# A helical minibinder against a Bacillus cereus group response regulator

A phenylalanine just after a proline marks one face of this response regulator from the Bacillus cereus group. Three more phenylalanines share the site, along with loops rich in acidic side chains.

Target sequence: MQKVVLGMKYEPFYKFFLDHFQGDFDICETNINKFEDVNTYVSQYKPEVLIFAEQFLEFEDEDNKDEKIIELIKSLSKNIRVCYMCIRNIDDPFFDQLKELGITDIFYTPEIDMNRIKQQLKKRANKDNVVFYGTTEPIK

Starting binder, 75 residues: PSEEVRRLRKERQRLIFQAPREQGEAGVQEIAELERRGRPPSPEETSEIMGRALRAFIRAAAAIEEEYARRIAAA

Here is the predicted structure of the unmutated complex.
Amino acid sequence: MQKVVLGMKYEPFYKFFLDHFQGDFDICETNINKFEDVNTYVSQYKPEVLIFAEQFLEFEDEDNKDEKIIELIKSLSKNIRVCYMCIRNIDDPFFDQLKELGITDIFYTPEIDMNRIKQQLKKRANKDNVVFYGTTEPIK
Amino acid sequence: PSEEVRRLRKERQRLIFQAPREQGEAGVQEIAELERRGRPPSPEETSEIMGRALRAFIRAAAAIEEEYARRIAAA
């Protein structure tokens, strides 16, 4: 069972996340409030997966948020799979930077679907398996 | 970035960070009220209450992001 760090402020929602992922993932009990603390917890727990939820973290340097996220991802062990969750415009050029870093699990939406995240994380990380959270239904 | 853009970014973050606290506390208060009435929620009901609170936060955060994207673009 994969060990997961939730890079997010999740309390009082911890029980909800635990119950949703129970049986598939081993969720570390962390409740990270500040973006700047994420790497400390990752180093301590050595997870296989970091679920990074941008809007659930407080950033000290809001003007350079994108650069700081890139720096964090570059600092992580390459064995750590990063699942990036955000509320951003689909056209945000930041997504291209994440893809260049090899991030395959990108969930952008005002509607987060924990089932889709769970199913994506059960698949191998693969450049041909990049996911944006949203509709995949054919347009007719 | 201009001083106005920096101010708008700070305000955006403050508002988004308040939303989870407010929605999470509302969920906790709903559970506590049920307990006070002698009707403690089951684990499943607790998960449903907190899931609704999380979805309410996500919708509120998305509305704030959209509003501030417009204001920042106009600044």
């Amino acid at each position: 069972m994969q060990k997961v760090v939730l890079g997010m402020k999740y309390e009082p929602f911890y029980k909800f996340f635990l119950d949703h992922f129970q049986g598939d993932f081993d969720i570390c009990e962390t409740n990270i409030n500040k973006f700047e603390d994420v790497n400390t917890y990752v180093s301590q727990y050595k997870p296989e997966v970091l679920i990074f939820a941008e809007q659930f973290l407080e950033f000290e340097d809001e003007d350079n948020k994108d650069e700081k996220i890139i720096e964090l991802i570059k600092s992580l062990s390459k064995n750590i799979r990063v699942c990036y969750m955000c509320i951003r415009n689909i056209d945000d050029p930041f997504f291209d930077q994440l893809k260049e870093l090899g991030i395959t699990d990108i969930f952008y939406t005002p509607e987060i679907d924990m089932n889709r995240i769970k199913q994506q994380l059960k698949k191998r990380a693969n450049k041909d398996n990049v996911v944006f959270y949203g509709t995949t239904e054919p347009i007719k | 970035p201009s001083e106005e853009v920096r101010r708008l970014r700070k305000e955006r973050q403050r508002l988004i960070f308040q939303a989870p606290r407010e929605q999470g506390e509302a969920g906790v208060q709903e559970i506590a009220e049920l307990e006070r009435r002698g009707r403690p929620p089951s684990p499943e009901e607790t998960s449903e209450i907190m899931g609704r609170a999380l979805r309410a936060f996500i919708r509120a955060a998305a509305a704030i992001e959209e509003e501030y994207a417009r204001r920042i673009a106009a600044a």

The binder's helix 2 lays hydrophobic side chains against that ring, target Phe13, and its companions Phe16, Phe17 and Phe56. Helix 1 follows the target's largely polar stretch from Gln55 to Asp63. Each round edits the best design so far, called the baseline. All structures and effects on binding described here come from computation, not experiment.

## Round 1: F17Q+S47F

F17Q+S47F is computed to be neutral, and the baseline stays. In helix 1, binder Phe17 rests against target Lys9, Leu57 and Glu58, whereas glutamine hydrogen-bonds to the backbone of target Gln55 and Leu57. In helix 2, the new Phe47 covers target Phe16, Asp19 and His20, where serine made little contact. Gains and losses may cancel.

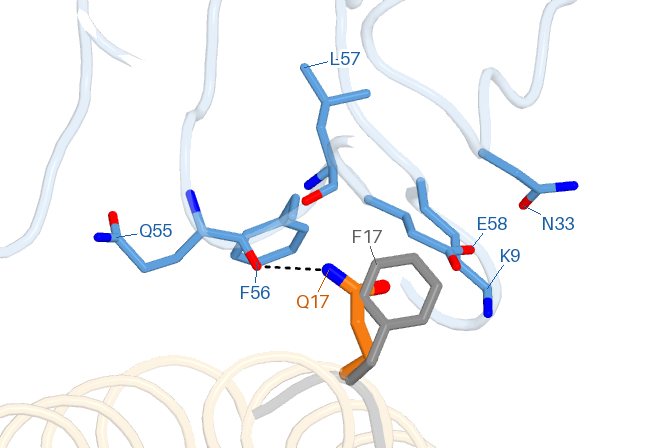
F17Q, with the old side chain gray, the new one orange, and target residues including Lys9, Gln55, Leu57 and Glu58 blue. Each close-up shows one of several predicted models, with close polar atoms joined by dashes; only those that persist from model to model count as bonds in the text.

## Round 2: Q13L+V28L

Q13L+V28L, both in helix 1, is computed to be unfavorable. Leucine cannot make binder Gln13's hydrogen bonds to target Glu62 and the backbone of target Phe59. Binder positions 28 and 50 also lose touch with target Pro12, so either edit could be responsible.

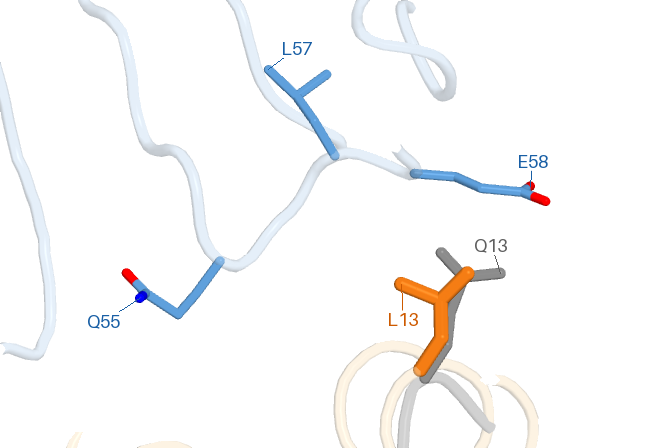
Q13L near target Gln55, Leu57 and Glu58, with the old binder overlaid on the new pose.

## Round 3: P1R+A61D

The computed effect of P1R+A61D is unfavorable. The binder's first residue leaves target Asp63, while Asp61 in helix 2 presses a charge against hydrophobic target Ile87, which alanine only grazed. Binder Arg9's salt bridge and Gln13's hydrogen bond to target Glu62 also disappear.

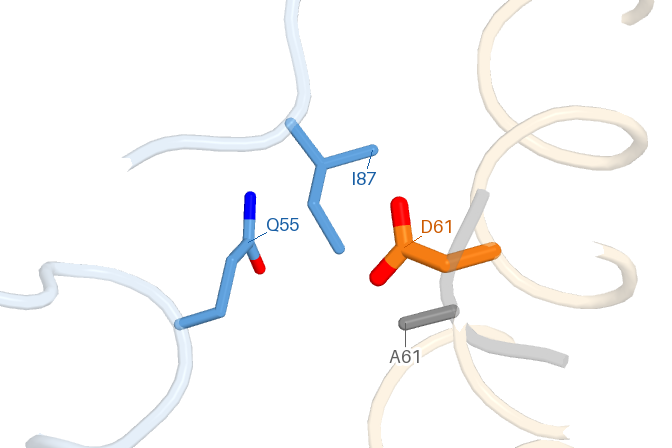
A61D beside target Gln55 and Ile87.

## Round 4: E65A

E65A is computed to be strongly unfavorable. Binder Glu65, in helix 2, hydrogen-bonds to target Gln55 and leans on target Ile87. With alanine the binder cannot be placed reliably, suggesting that glutamate anchors it.

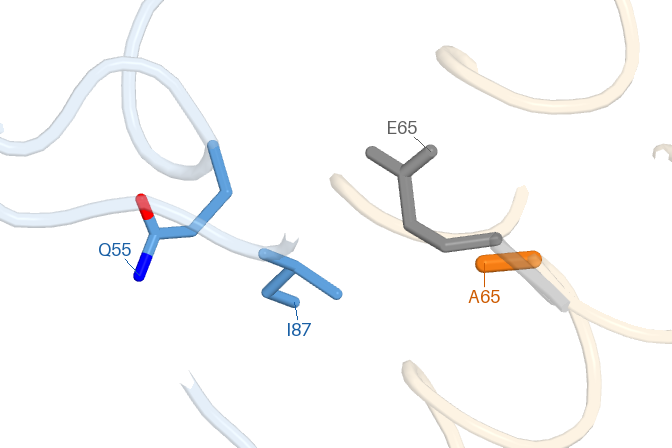
E65A with target Gln55 and Ile87.

## Round 5: R9G+E65R

Computation finds R9G+E65R strongly unfavorable. The pair removes helix 1's Arg9, a salt-bridge partner of target Asp63, and reverses the charge facing target Gln55. No dependable pose emerges, so the new contacts are unknown.

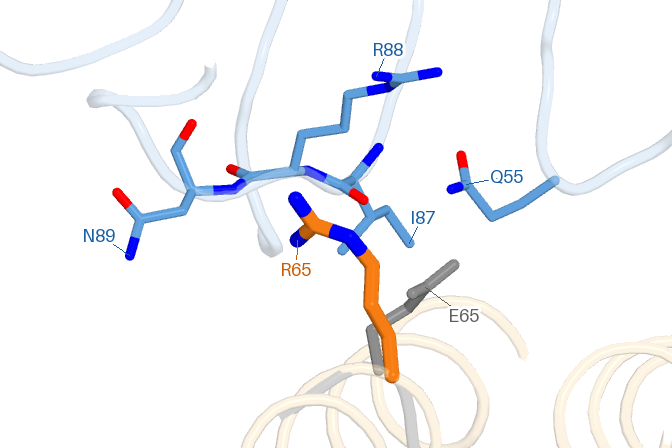
E65R overlaid on the earlier pose, near target Gln55, Ile87, Arg88 and Asn89.

## Round 6: V28I+E65R

V28I+E65R is also computed to be highly unfavorable. The placement is again uncertain, so whether isoleucine keeps binder Val28's contact with target Pro12 is unclear. E65R, shared with the previous round, is the likelier cause.

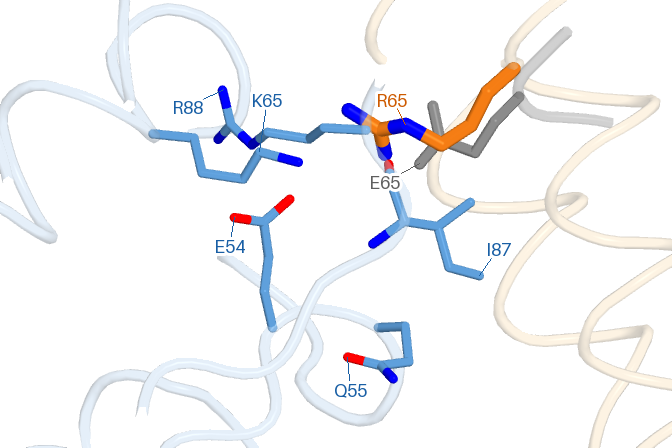
E65R among target Glu54, Gln55, Lys65, Ile87 and Arg88.

## Round 7: E65D

For E65D, the computed result is strongly unfavorable. Aspartate keeps the charge but is one methylene shorter, and it yields no trustworthy pose. The bond to target Gln55 probably needs glutamate's reach as well as its carboxylate.

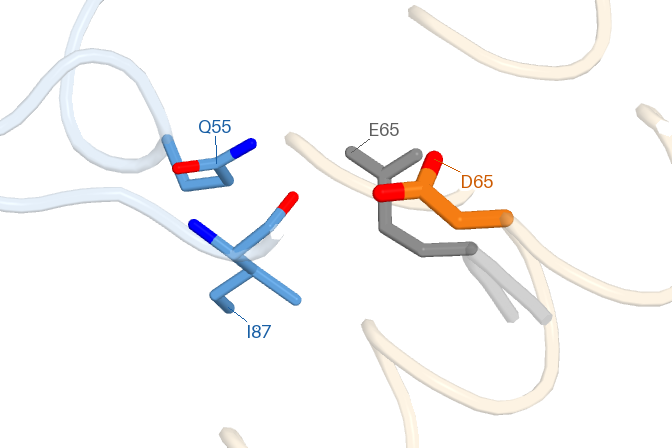
E65D beside target Gln55 and Ile87.

## Round 8: P20M

P20M is computed to be strongly favorable and enters the baseline. Binder Pro20 only brushes target Phe13, whereas methionine settles against target Pro12, Phe13 and Phe56. It plausibly fills a hydrophobic gap, and removing proline may also steady helix 1. The gain comes although binder Ile16 loses target Gln55 and binder Met50 loses target Pro12.

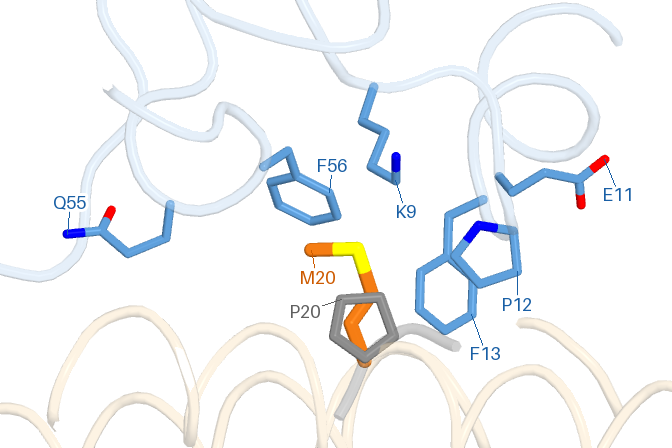
P20M amid target residues including Pro12, Phe13 and Phe56.

## Round 9: Q23H

Q23H makes no appreciable computed difference and is not kept. Both side chains at this helix 1 position merely skim target Phe13.

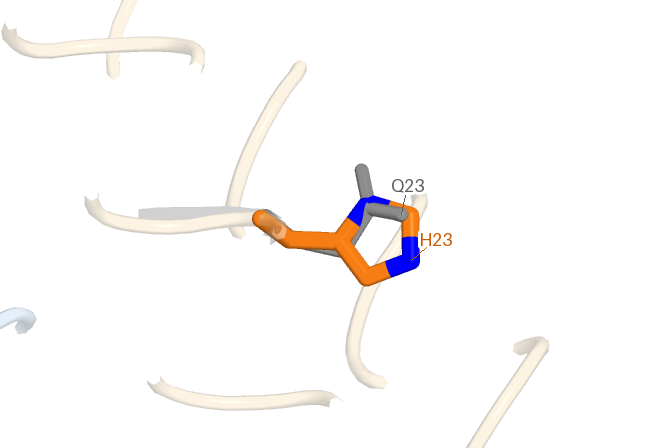
Q23H, with no target residue near enough to draw.

## Round 10: G24I+M50A

Together, G24I+M50A are computed to be unfavorable. Ile24 in helix 1 gains packing on target Pro12 and Phe13, while position 50 in helix 2 exchanges target Phe13 for Phe16. The added bulk may not replace what methionine supplied, though the edits are not separated.

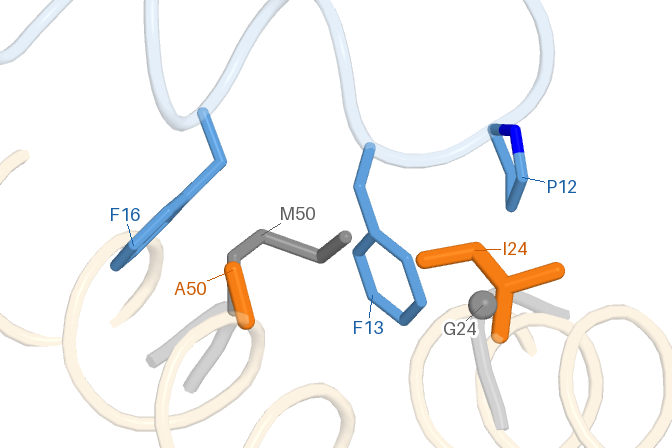
G24I+M50A around target Pro12, Phe13 and Phe16.

## Round 11: L54K

L54K has a strongly unfavorable computed effect. Binder Leu54, in helix 2, nestles among all four of the site's phenylalanines and target Ile112; lysine retains only target Phe13. Lost packing and the cost of burying a charge probably both contribute.

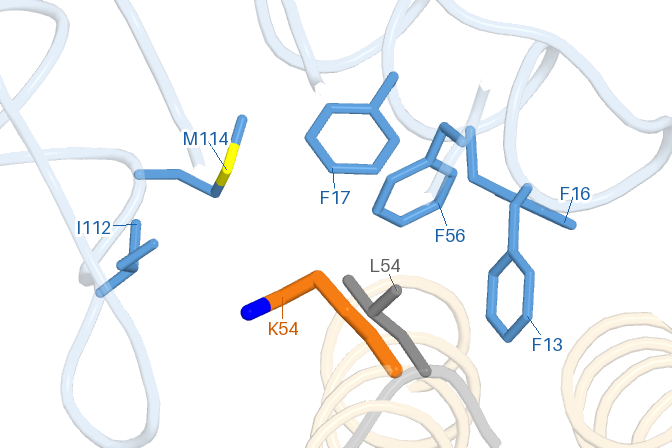
L54K facing target Phe13, Phe16, Phe17, Phe56, Ile112 and Met114.

## Round 12: Q13I

Q13I is computed to be unfavorable. Isoleucine still touches target Glu62 but gives up target Glu58 and the hydrogen bond to the backbone of target Phe59. This single edit supports a role for glutamine's amide, as round 2 suggested.

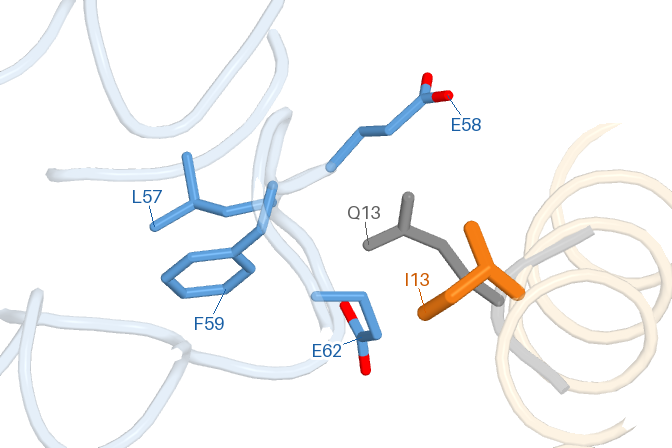
Q13I beside target Leu57, Glu58, Phe59 and Glu62.

## Round 13: S47N+F57R

S47N+F57R comes out strongly unfavorable in the computation. Binder position 47 stays at the fringe of target Phe16 and His20. In helix 2, Phe57 contacts target Phe13 and Phe56, while arginine meets target Pro12 and Phe13. Trading aromatic packing for a charge is the likelier cause.

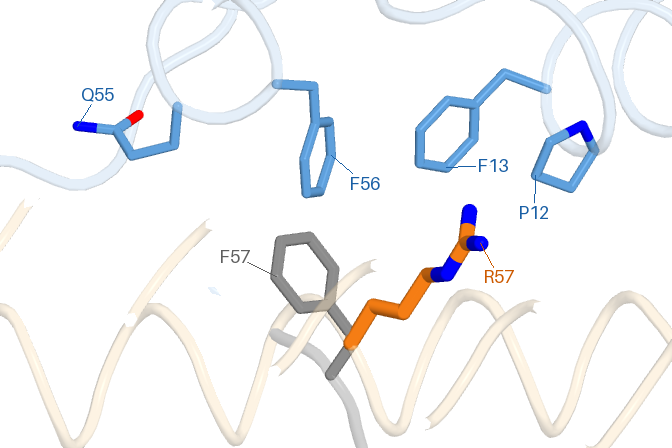
F57R near target Pro12, Phe13, Gln55 and Phe56.

## Round 14: F17L+Q23H

F17L+Q23H is computed to be favorable, and both edits join the baseline. Binder Leu17 keeps target Glu58 but sheds the ring's contacts with target Lys9, Phe56 and Leu57, and binder His23 makes no lasting contact. Since Q23H alone was neutral, leucine probably supplies the gain, which the contacts do not explain.

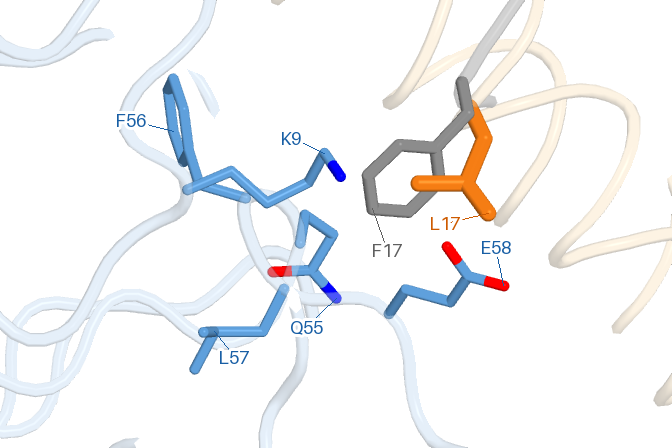
F17L with target Lys9, Gln55, Phe56, Leu57 and Glu58.

## Round 15: H23Q+R39E

H23Q+R39E is computed to be neutral, so the baseline keeps His23 and Arg39. The restored glutamine only grazes target Phe13, and position 39, in the binder's loop, engages the target with neither charge.

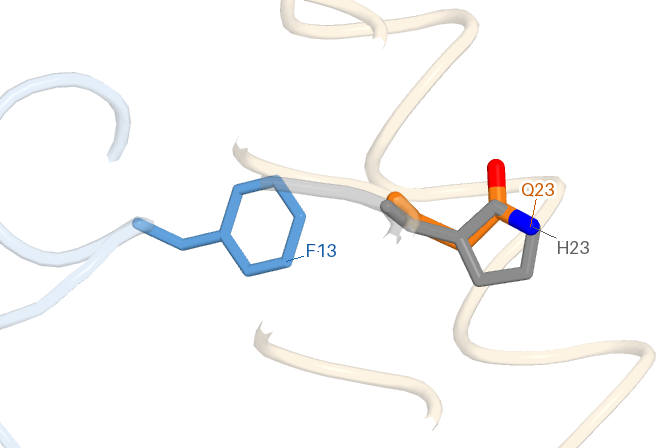
H23Q near target Phe13.

## Round 16: Q13K+M20L

The computation rates Q13K+M20L unfavorable. Binder Lys13 moves its backbone hydrogen bonding from target Phe59 to Glu54 and Leu57, and approaches the like charge of target Lys65. Binder Leu20 keeps the hydrophobic contacts but misses target Lys9, which methionine reaches. Either change may carry the cost.

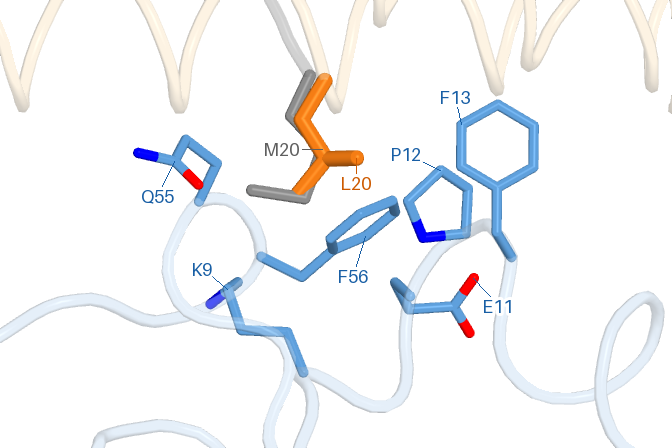
M20L amid target residues including Lys9, Pro12, Phe13 and Phe56.

## Round 17: R9N

R9N is essentially neutral by computation and is not adopted. Binder Arg9 forms a salt bridge and a backbone hydrogen bond with target Asp63. Asparagine hydrogen-bonds to the same residue, which apparently suffices.

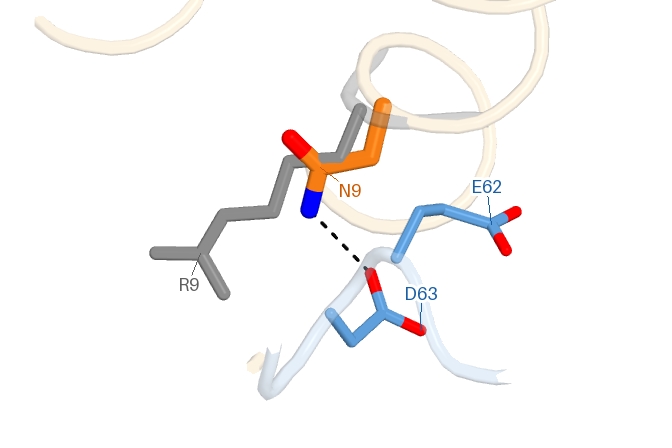
R9N beside target Glu62 and Asp63.

## Round 18: R9Y+I58R

R9Y+I58R is computed to be strongly unfavorable. Binder Tyr9 loses target Asp63. In helix 2, Arg58 trades isoleucine's packing on target Phe56, Pro110 and Ile112 for a hydrogen bond to the last one's backbone. The binder shifts, and its Arg12 loses a salt bridge to target Glu62. Neither edit can be singled out.

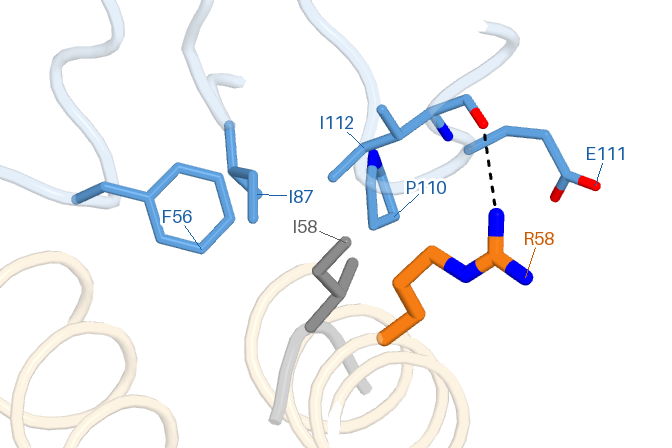
I58R among target Phe56, Ile87, Pro110, Glu111 and Ile112.

## Round 19: L17F+A61K

The computed outcome of L17F+A61K is highly unfavorable. Binder Phe17 regains target Lys9 and Leu57, while Lys61, like alanine, scarcely meets target Ile87. The pose moves, costing helix 1 contacts with target Glu62 and Asp63. Undoing F17L probably explains part of the loss, and lysine may add to it.

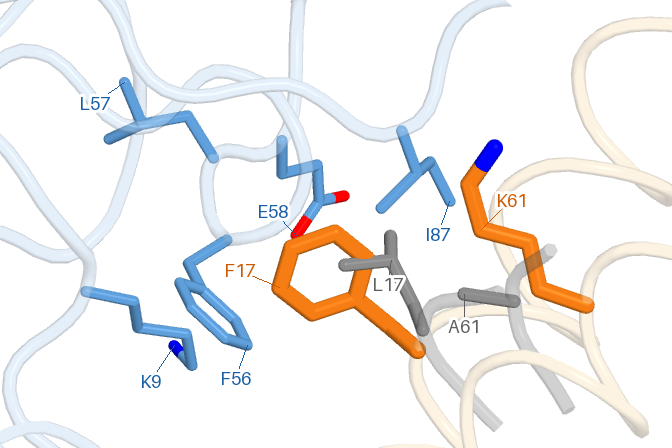
L17F+A61K with target Lys9, Phe56, Leu57, Glu58 and Ile87.

## The final design: F17L+P20M+Q23H

The best design is the baseline from round 14. It is predicted to bind far better than the start, with a confidently modelled interface.

Final sequence: PSEEVRRLRKERQRLILQAMREHGEAGVQEIAELERRGRPPSPEETSEIMGRALRAFIRAAAAIEEEYARRIAAA

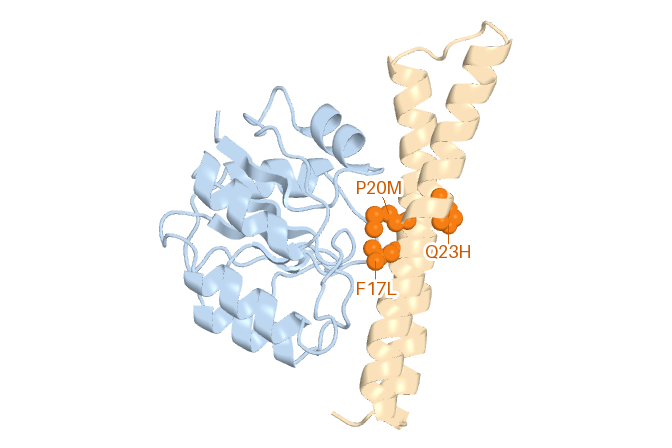
The final complex, with the target pale blue, the binder pale orange and the side chains of F17L+P20M+Q23H as orange spheres.

## What this target wants

The predictions favor hydrophobic cover for the patch around target Phe13 and Phe56. Binder Met20 supplies it from helix 1, and Met50, Ala53, Leu54, Phe57 and Ile58 from helix 2. At binder position 17, leucine appears preferable to phenylalanine despite touching less.

Around this core they favor specific polar partners: binder Glu65 for target Gln55, and binder Gln13 for the backbone of target Phe59. Binder position 9 can meet target Asp63 with arginine or asparagine, and binder positions 23 and 39 seem tolerant.

The predictions argue against shortening binder Glu65 or reversing its charge, making position 13 hydrophobic, or putting lysine at 54. Charges at binder positions 57, 58 and 61 also look costly, although that evidence comes only from paired edits.